The target is bacterial tRNA-specific adenosine deaminase.

Target sequence: MTLTPMEIALLEAQLAAKQDEIPVGAVIMRGKTIIARAGNCIKTACDPTGHAEIRAIRMACEMLQNERIPDCDLYVTLEPCAMCAAAISFARIRRLYYATSDPKGGAIEYGPRFYQQPTCHHIPEVYSGFKEKEANHLLKEFFAQKRNQKHILSSPQTHTL

Starting minibinder: QRLNTFRYERPDGSIITISLPANSPSARAAAAGGLVLDEDLLDDEELQDSKDAKMIDFEPANQ

Computed backbone of the complex, before any changes:
């Protein structure tokens, strides 16, 4: 069985989680060919812009030797933030697929709704809701584990004075 | 509104959202014939659920 692009993005998200990164993964396709795949690396790379989308776009543009990739589609496991939404537009990406919404940090259907803004000149086609449950489960599991880990490591000692 | 937004409900109640630039051929196709997806990019279960999805909402781009 061949994995779908969003399933590959979910594998990248899982790899990011193992490195203590928020589990977001991205894949860039040209037709049926994988051009780039990446996960979040904000902490690992000490880079506040180290989002899966940014890494995948940089890798794809380097692979194709072009700053514009209009025949490519981007699959990402979480709704892009404003930075990544803009990067997708600058890269002239044809289609954006995202698995689940991000009410707190997303910029497509939440927040600034970047592709509705008059200063956005290239607008991708946008598709959401594919592998949504899987993406949500991975995020919820990651944050639940981090909460449990924090509780264990940070448990106060009771002192009698 | 710079995008035509179509929402489809799968049999399990989950939602597919498709937002297409105004006056694009894809927007015209979606309005006329429903959900059209690349079959090679979905597994068999997801493809069948998507083919069974029904449009429940349409938000047109600015006129």
């Amino acid at each position: 069985m061949t994995l779908t692009p969003m399933e590959i993005a979910l594998l990248e998200a899982q790899l990011a989680a193992k490195q203590d990164e928020i589990p977001v993964g991205a894949v860039i396709m040209r037709g049926k060919t994988i051009i780039a795949r990446a996960g979040n690396c904000i902490k690992t790379a000490c880079d506040p812009t180290g989002h899966a989308e940014i890494r995948a776009i940089r890798m794809a543009c380097e692979m194709l030797q072009n700053e514009r990739i209009p025949d490519c589609d981007l699959y990402v496991t979480l709704e892009p933030c404003a930075m990544c939404a803009a990067a997708i537009s600058f890269a002239r990406i044809r289609r954006l697929y995202y698995a689940t919404s991000d009410p707190k940090g997303g910029a497509i259907e939440y927040g600034p709704r970047f592709y509705q803004q008059p200063t956005c000149h290239h607008i991708p086609e946008v598709y959401s809701g594919f592998k949504e449950k899987e993406a949500n489960h991975l995020l919820k599991e990651f944050f639940a584990q981090k909460r449990n880990q924090k509780h264990i490591l940070s448990s106060p000692q009771t002192h009698t004075l | 509104q710079r995008l035509n937004t179509f929402r489809y409900e799968r049999p399990d109640g989950s939602i597919i959202t498709i937002s297409l630039p105004a006056n694009s051929p894809s927007a015209r196709a979606a309005a006329a014939g429903g959900l059209v997806l690349d079959e090679d990019l979905l597994d068999d279960e997801e493809l069948q659920d998507s083919k069974d999805a029904k449009m429940i909402d349409f938000e047109p781009a600015n006129q």

All structures and effects on binding are a prediction model's presumably reasonable guesses, not measurements.

Q: Binder L20 rests against target E125, and binder L37 against target Y127 and F130. What do the mutations L20->R and L37->D do?

A: Predicted affinity falls sharply, and the starting design remains the incumbent, the best so far. The variant cannot be placed reliably on the target. Putting charges into hydrophobic contacts is a likely cause, though either mutation could be responsible.

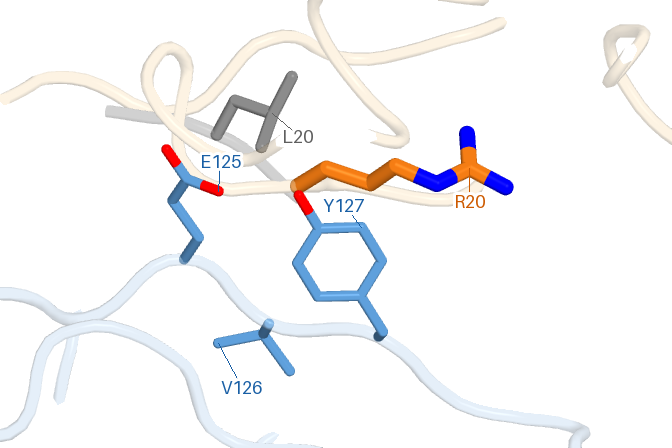
L20->R laid onto the incumbent's pose near target E125, V126 and Y127, with the old side chain gray, the new orange and target residues blue. Dashes in these pictures mark polar contacts in a single prediction; the text follows the consensus of the predictions, so the two can differ.

Q: Binder S19 pairs its backbone with target V126, while binder K51 has no lasting contact. How do S19->W and K51->E fare?

A: Computed binding is about unchanged, and neither is kept. The tryptophan preserves the pairing and lies against target Y98, E109, V126 and S128, so touching more surface is evidently no guarantee of a gain.

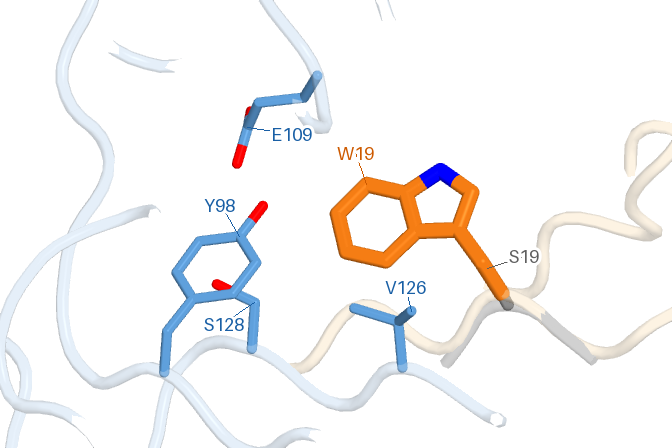
S19->W with target Y98, E109, V126 and S128.

Q: Binder R10 hydrogen-bonds to the backbone of target G129, and binder D43 forms a salt bridge with target K131, near the like-charged target E7. What about R10->G with D43->N?

A: The design underperforms in silico. The hydrogen bond and salt bridge vanish, as does the bridge from binder D12 to target K133. These losses probably outweigh any relief from repulsion.

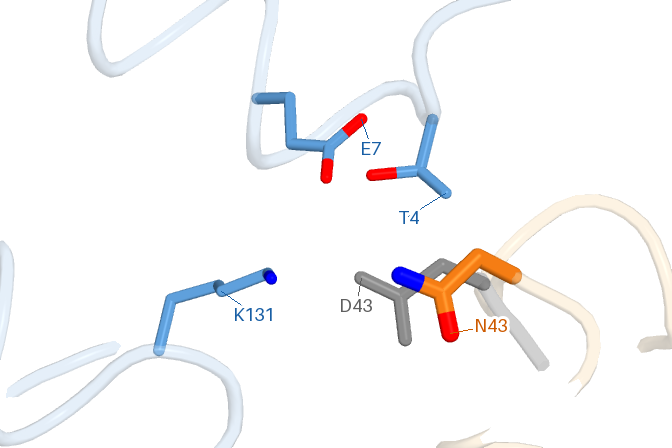
D43->N with target T4, E7 and K131.

Q: Binder S19 holds target V126 through its backbone, and binder loop residue L41 touches target P5. What follows from S19->R and L41->I?

A: Predicted affinity rises, and this design becomes the incumbent. Binder R19 keeps the pairing, adding a hydrogen bond to target Y98 and a salt bridge to target E109. Binder I41 settles against target Y75 and Y97. Both the matched charge and the packing on aromatic rings plausibly help, but their shares are not separated.

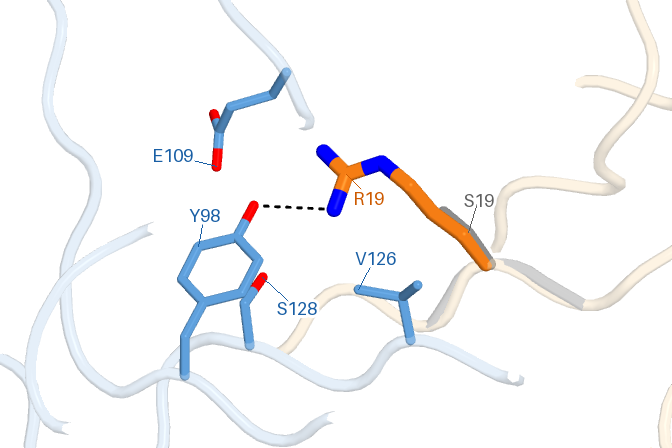
S19->R with target Y98, E109, V126 and S128.

Q: In the binder's first strand, L3 touches target I123 and Y8 has no regular partner. What do L3->I and Y8->F change?

A: The design scores level with the incumbent and is set aside. The isoleucine still meets target I123, while binder Q1 and R2 lose hydrogen bonds to target Q116 at little apparent net cost.

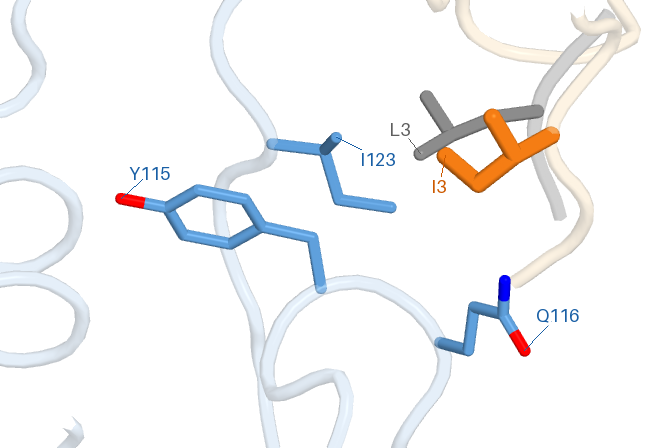
L3->I with target Y115, Q116 and I123.

Q: Binder R19 engages target Y98, E109 and V126, and binder L37 covers target Y127 and F130. What happens with R19->P and L37->D?

A: Computed binding goes down steeply, and no dependable arrangement of the complex emerges. Proline lacks the amide hydrogen used in strand pairing, and aspartate is a poor match for an aromatic patch. Both designs carrying L37->D fare badly, though neither tests it alone.

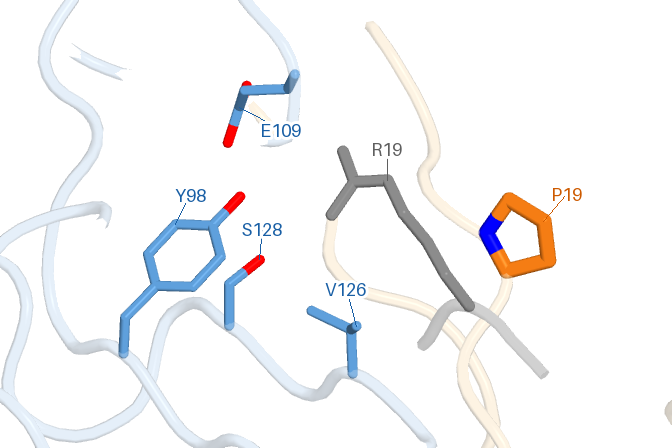
R19->P laid onto the incumbent's pose near target Y98, E109, V126 and S128.

Q: Binder G34, in a loop, makes no sustained contact, and binder S50, in the second helix, grazes target F130. How do G34->E and S50->T compare?

A: Predicted affinity is much higher, and both mutations join the incumbent. The contacts do not explain it: the glutamate finds no stable partner, and the threonine still only brushes target F130. Replacing a flexible glycine might steady the loop, but that is conjecture.

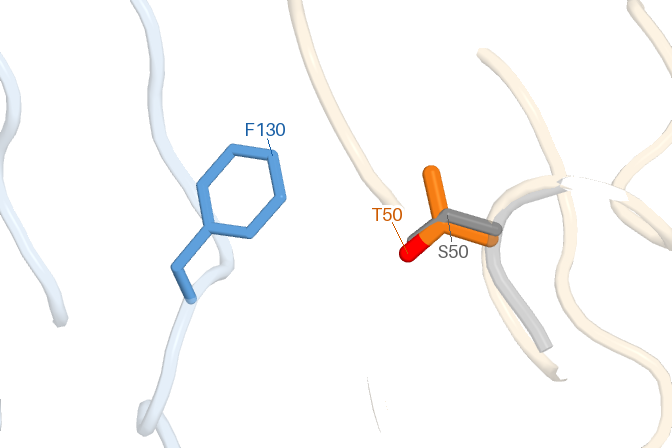
S50->T with target F130.

Q: Binder I18 leans on target Y127, whereas binder M55 has no persistent contact. What comes of I18->A and M55->L?

A: This design scores below the incumbent. The alanine still reaches target Y127, and binder L20 and L35 now touch that ring too. A methyl group may nevertheless fill the space less well than isoleucine.

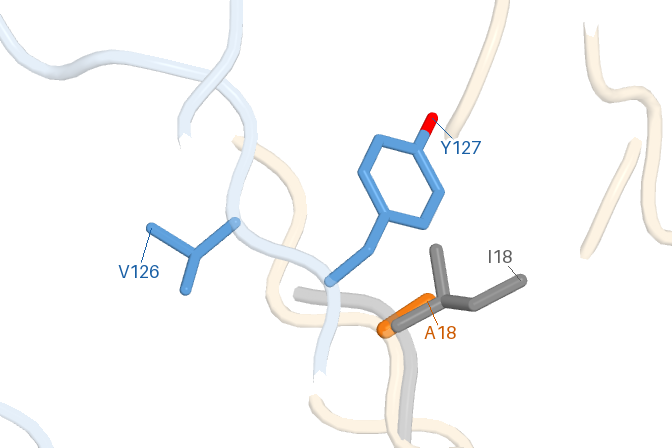
I18->A with target V126 and Y127.

Q: Binder L3 meets target I123, and binder L37 meets target Y127 and F130. What is the effect of L3->I and L37->I?

A: Predicted affinity holds about steady, so the incumbent stays. Binder I37 retains both aromatic partners. Binder I3 adds target Y115 and Q116, while binder Q1 and R2 lose hydrogen bonds to that glutamine, perhaps an even trade.

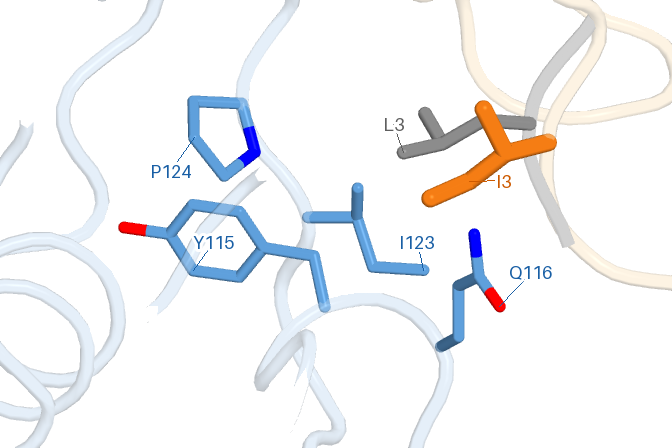
L3->I with target Y115, Q116, I123 and P124.

Q: Suppose L3->I, beside target I123, comes with A22->P, at a binder loop position lacking a regular contact. What then?

A: The design underperforms badly in silico. The isoleucine touches target Q116 and I123, and the proline gains no partner. Since L3->I is tolerated in earlier designs, suspicion falls on proline, whose ring may restrict the loop unfavorably.

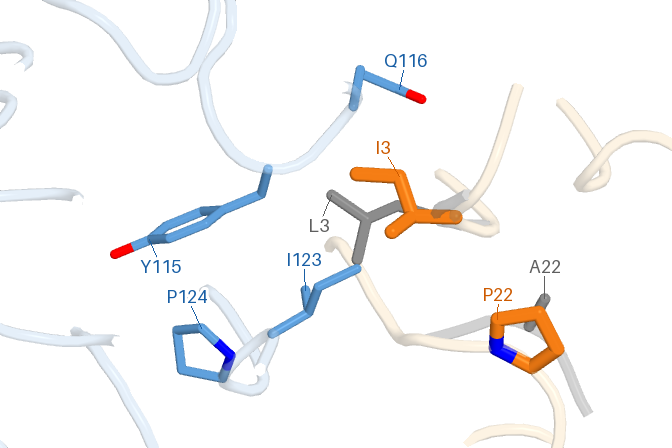
L3->I and A22->P with target Y115, Q116, I123 and P124.

Q: Binder I18 sits on target Y127, and binder I41 on target Y75 and Y97. Where do I18->L and I41->L lead?

A: Computed binding goes down. Binder L18 keeps its partner, but binder L41 exchanges target Y97 for P5. Salt bridges from binder D38 to target R95 and binder E46 to target K131 also disappear. Leucine and isoleucine are similar in size and hydrophobicity, so branching seems to matter at one or both sites.

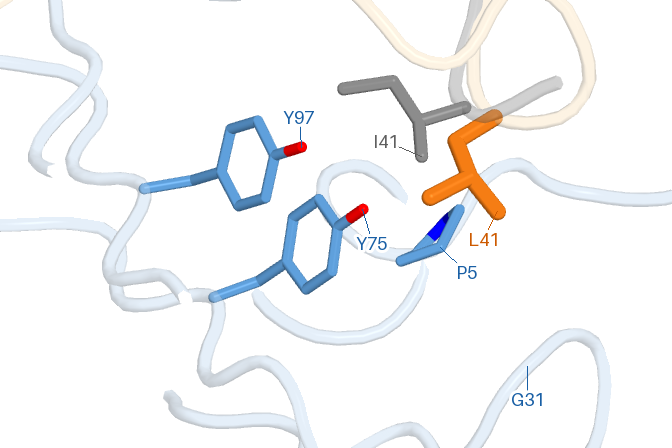
I41->L with target P5, G31, Y75 and Y97.

Q: Binder R19 bonds with target Y98, E109 and V126, while binder L37 lies over target Y127 and F130. How does a design with R19->Q and L37->A do?

A: Its predicted affinity is far lower. The glutamine retains only the backbone pairing, and the alanine scarcely reaches target F130. Losing polar partners and hydrophobic bulk together probably accounts for the drop.

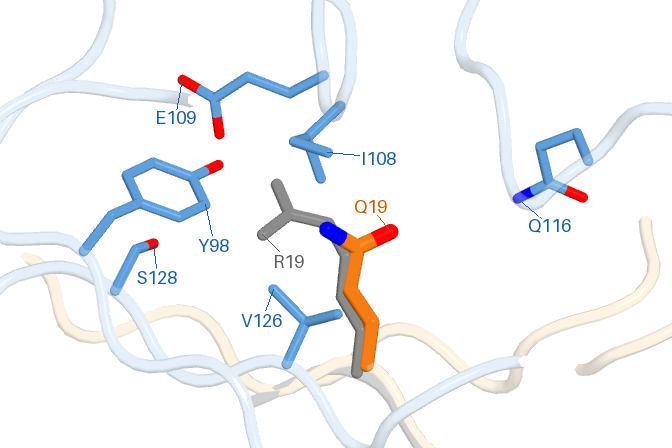
R19->Q with target Y98, I108, E109, Q116, V126 and S128.

Q: Neither A22 nor D49 of the binder contacts the target consistently. What do A22->P and D49->N bring?

A: Predicted affinity falls. Neither new residue gains a contact, and neighboring binder P21 loses its hold on target I123. This again suggests that a second consecutive proline disturbs the loop.

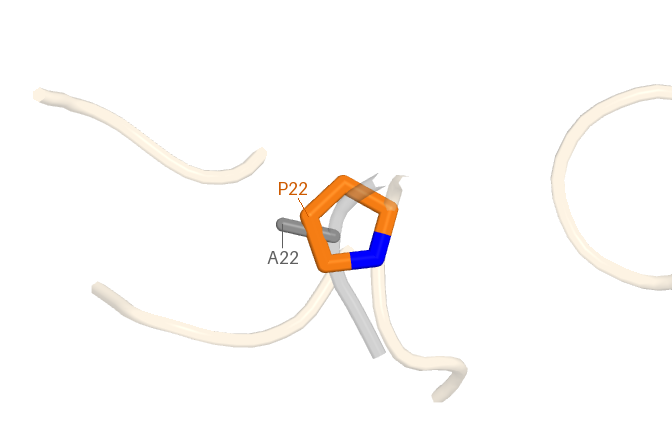
A22->P, with no target residue near enough to draw.

Q: In the binder's loops, N23 has no settled partner and V36 skims target Y127. What results from N23->D and V36->I?

A: The variant scores below the incumbent. Neither new side chain engages the target, and binder D38 now lies near the like-charged target D73. That repulsion may contribute, but the contacts offer no firm explanation.

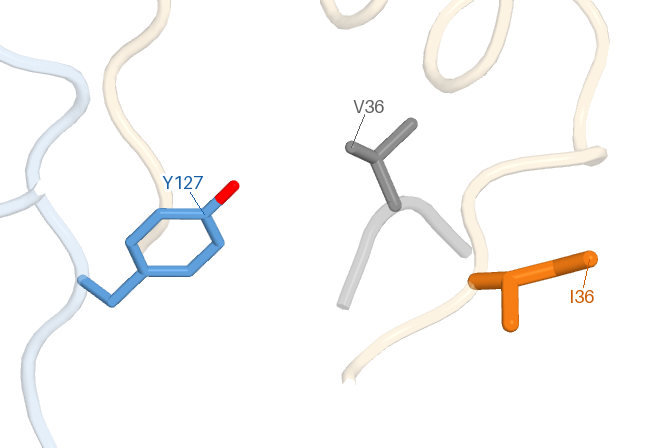
V36->I with target Y127.

Q: Binder L37 presses on target Y127 and F130, and binder E59 has no stable contact. What about L37->I with E59->Q?

A: Computed binding hardly moves, and the incumbent is retained. The isoleucine keeps both rings, and the backbone of binder V36 gains a hydrogen bond to target Y127. This patch appears to accept either leucine or isoleucine.

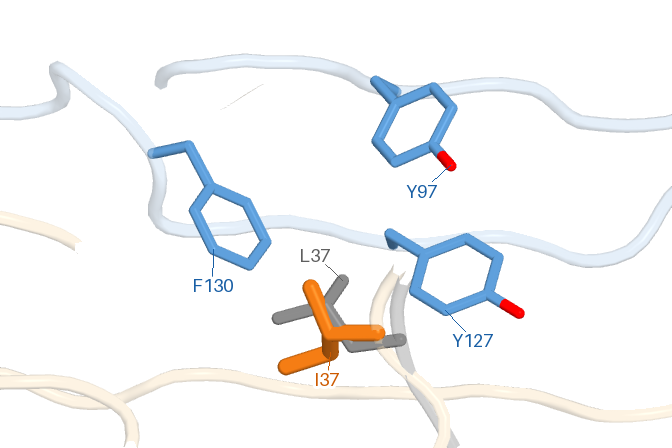
L37->I with target Y97, Y127 and F130.

Q: Binder L20 lies along target E125, and binder V36 lightly touches target Y127. How do L20->F and V36->A turn out?

A: The design scores far below the incumbent. The phenylalanine contacts both target E125 and Y127, while the alanine makes no lasting contact. The contacts alone do not explain so large a loss; the ring may crowd the site, or the valine may have supported the binder's fold.

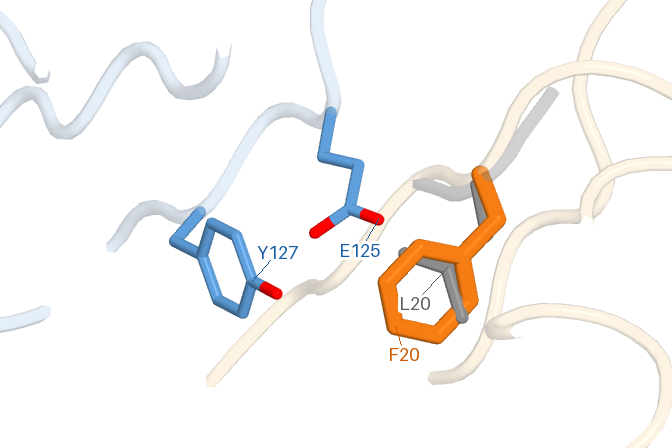
L20->F with target E125 and Y127.

Q: Binder R2 rests on target Q116 and I123, with hydrogen bonds to target Q116 and the backbones of target Q117 and C120. Binder L3 also touches target I123. What do R2->I and L3->Q do?

A: Predicted affinity falls a long way. The packing survives, but the arginine's hydrogen bonds are gone, as are those from binder Q1 to target Q116 and binder R19 to target Y98. Isoleucine's side chain cannot donate hydrogen bonds to backbone carbonyls, a likely part of the loss.

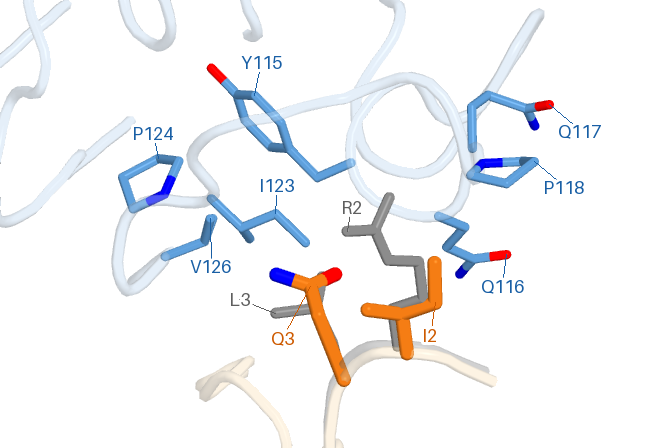
R2->I and L3->Q with target Y115, Q116, Q117, P118 and I123.

The best design overall carries S19->R, G34->E, L41->I and S50->T, and far outperforms the start in silico, with a confidently predicted interface.

Final sequence: QRLNTFRYERPDGSIITIRLPANSPSARAAAAGELVLDEDILDDEELQDTKDAKMIDFEPANQ

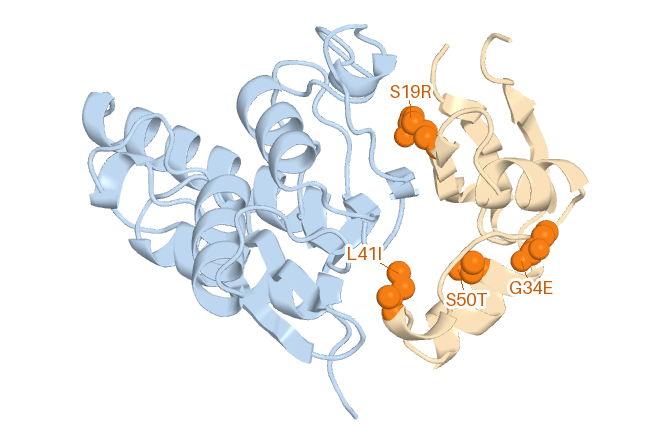
The final complex, with the target pale blue, the binder pale orange and the mutated side chains as orange spheres.

The predictions favor a binder strand that pairs with target V126 and S128 through binder positions 19 and 17, flanked by hydrophobic side chains. Binder I16, I18, L37 and L42 cover target Y127 and F130, and binder I41 meets target Y75 and Y97. Leucine or isoleucine serves at binder position 37, while the best design has isoleucine at 18 and 41 and leucine at 20.

Around this core, they favor arginine at binder position 2, facing the target backbone at Q117 and C120, and at binder position 19, facing target Y98 and E109. Binder R10 reaches the backbone of target G129, and acidic binder residues pair with target R95, K131 and K133. Binder E34 and T50 are worth keeping together, although their predicted benefit is unexplained.

Because the mutations come in pairs, the cautions are inferences. In the binder, the predictions argue against aspartate or alanine at 37, arginine or phenylalanine at 20, proline at 19 or 22, and removing the arginines that hydrogen-bond to the target.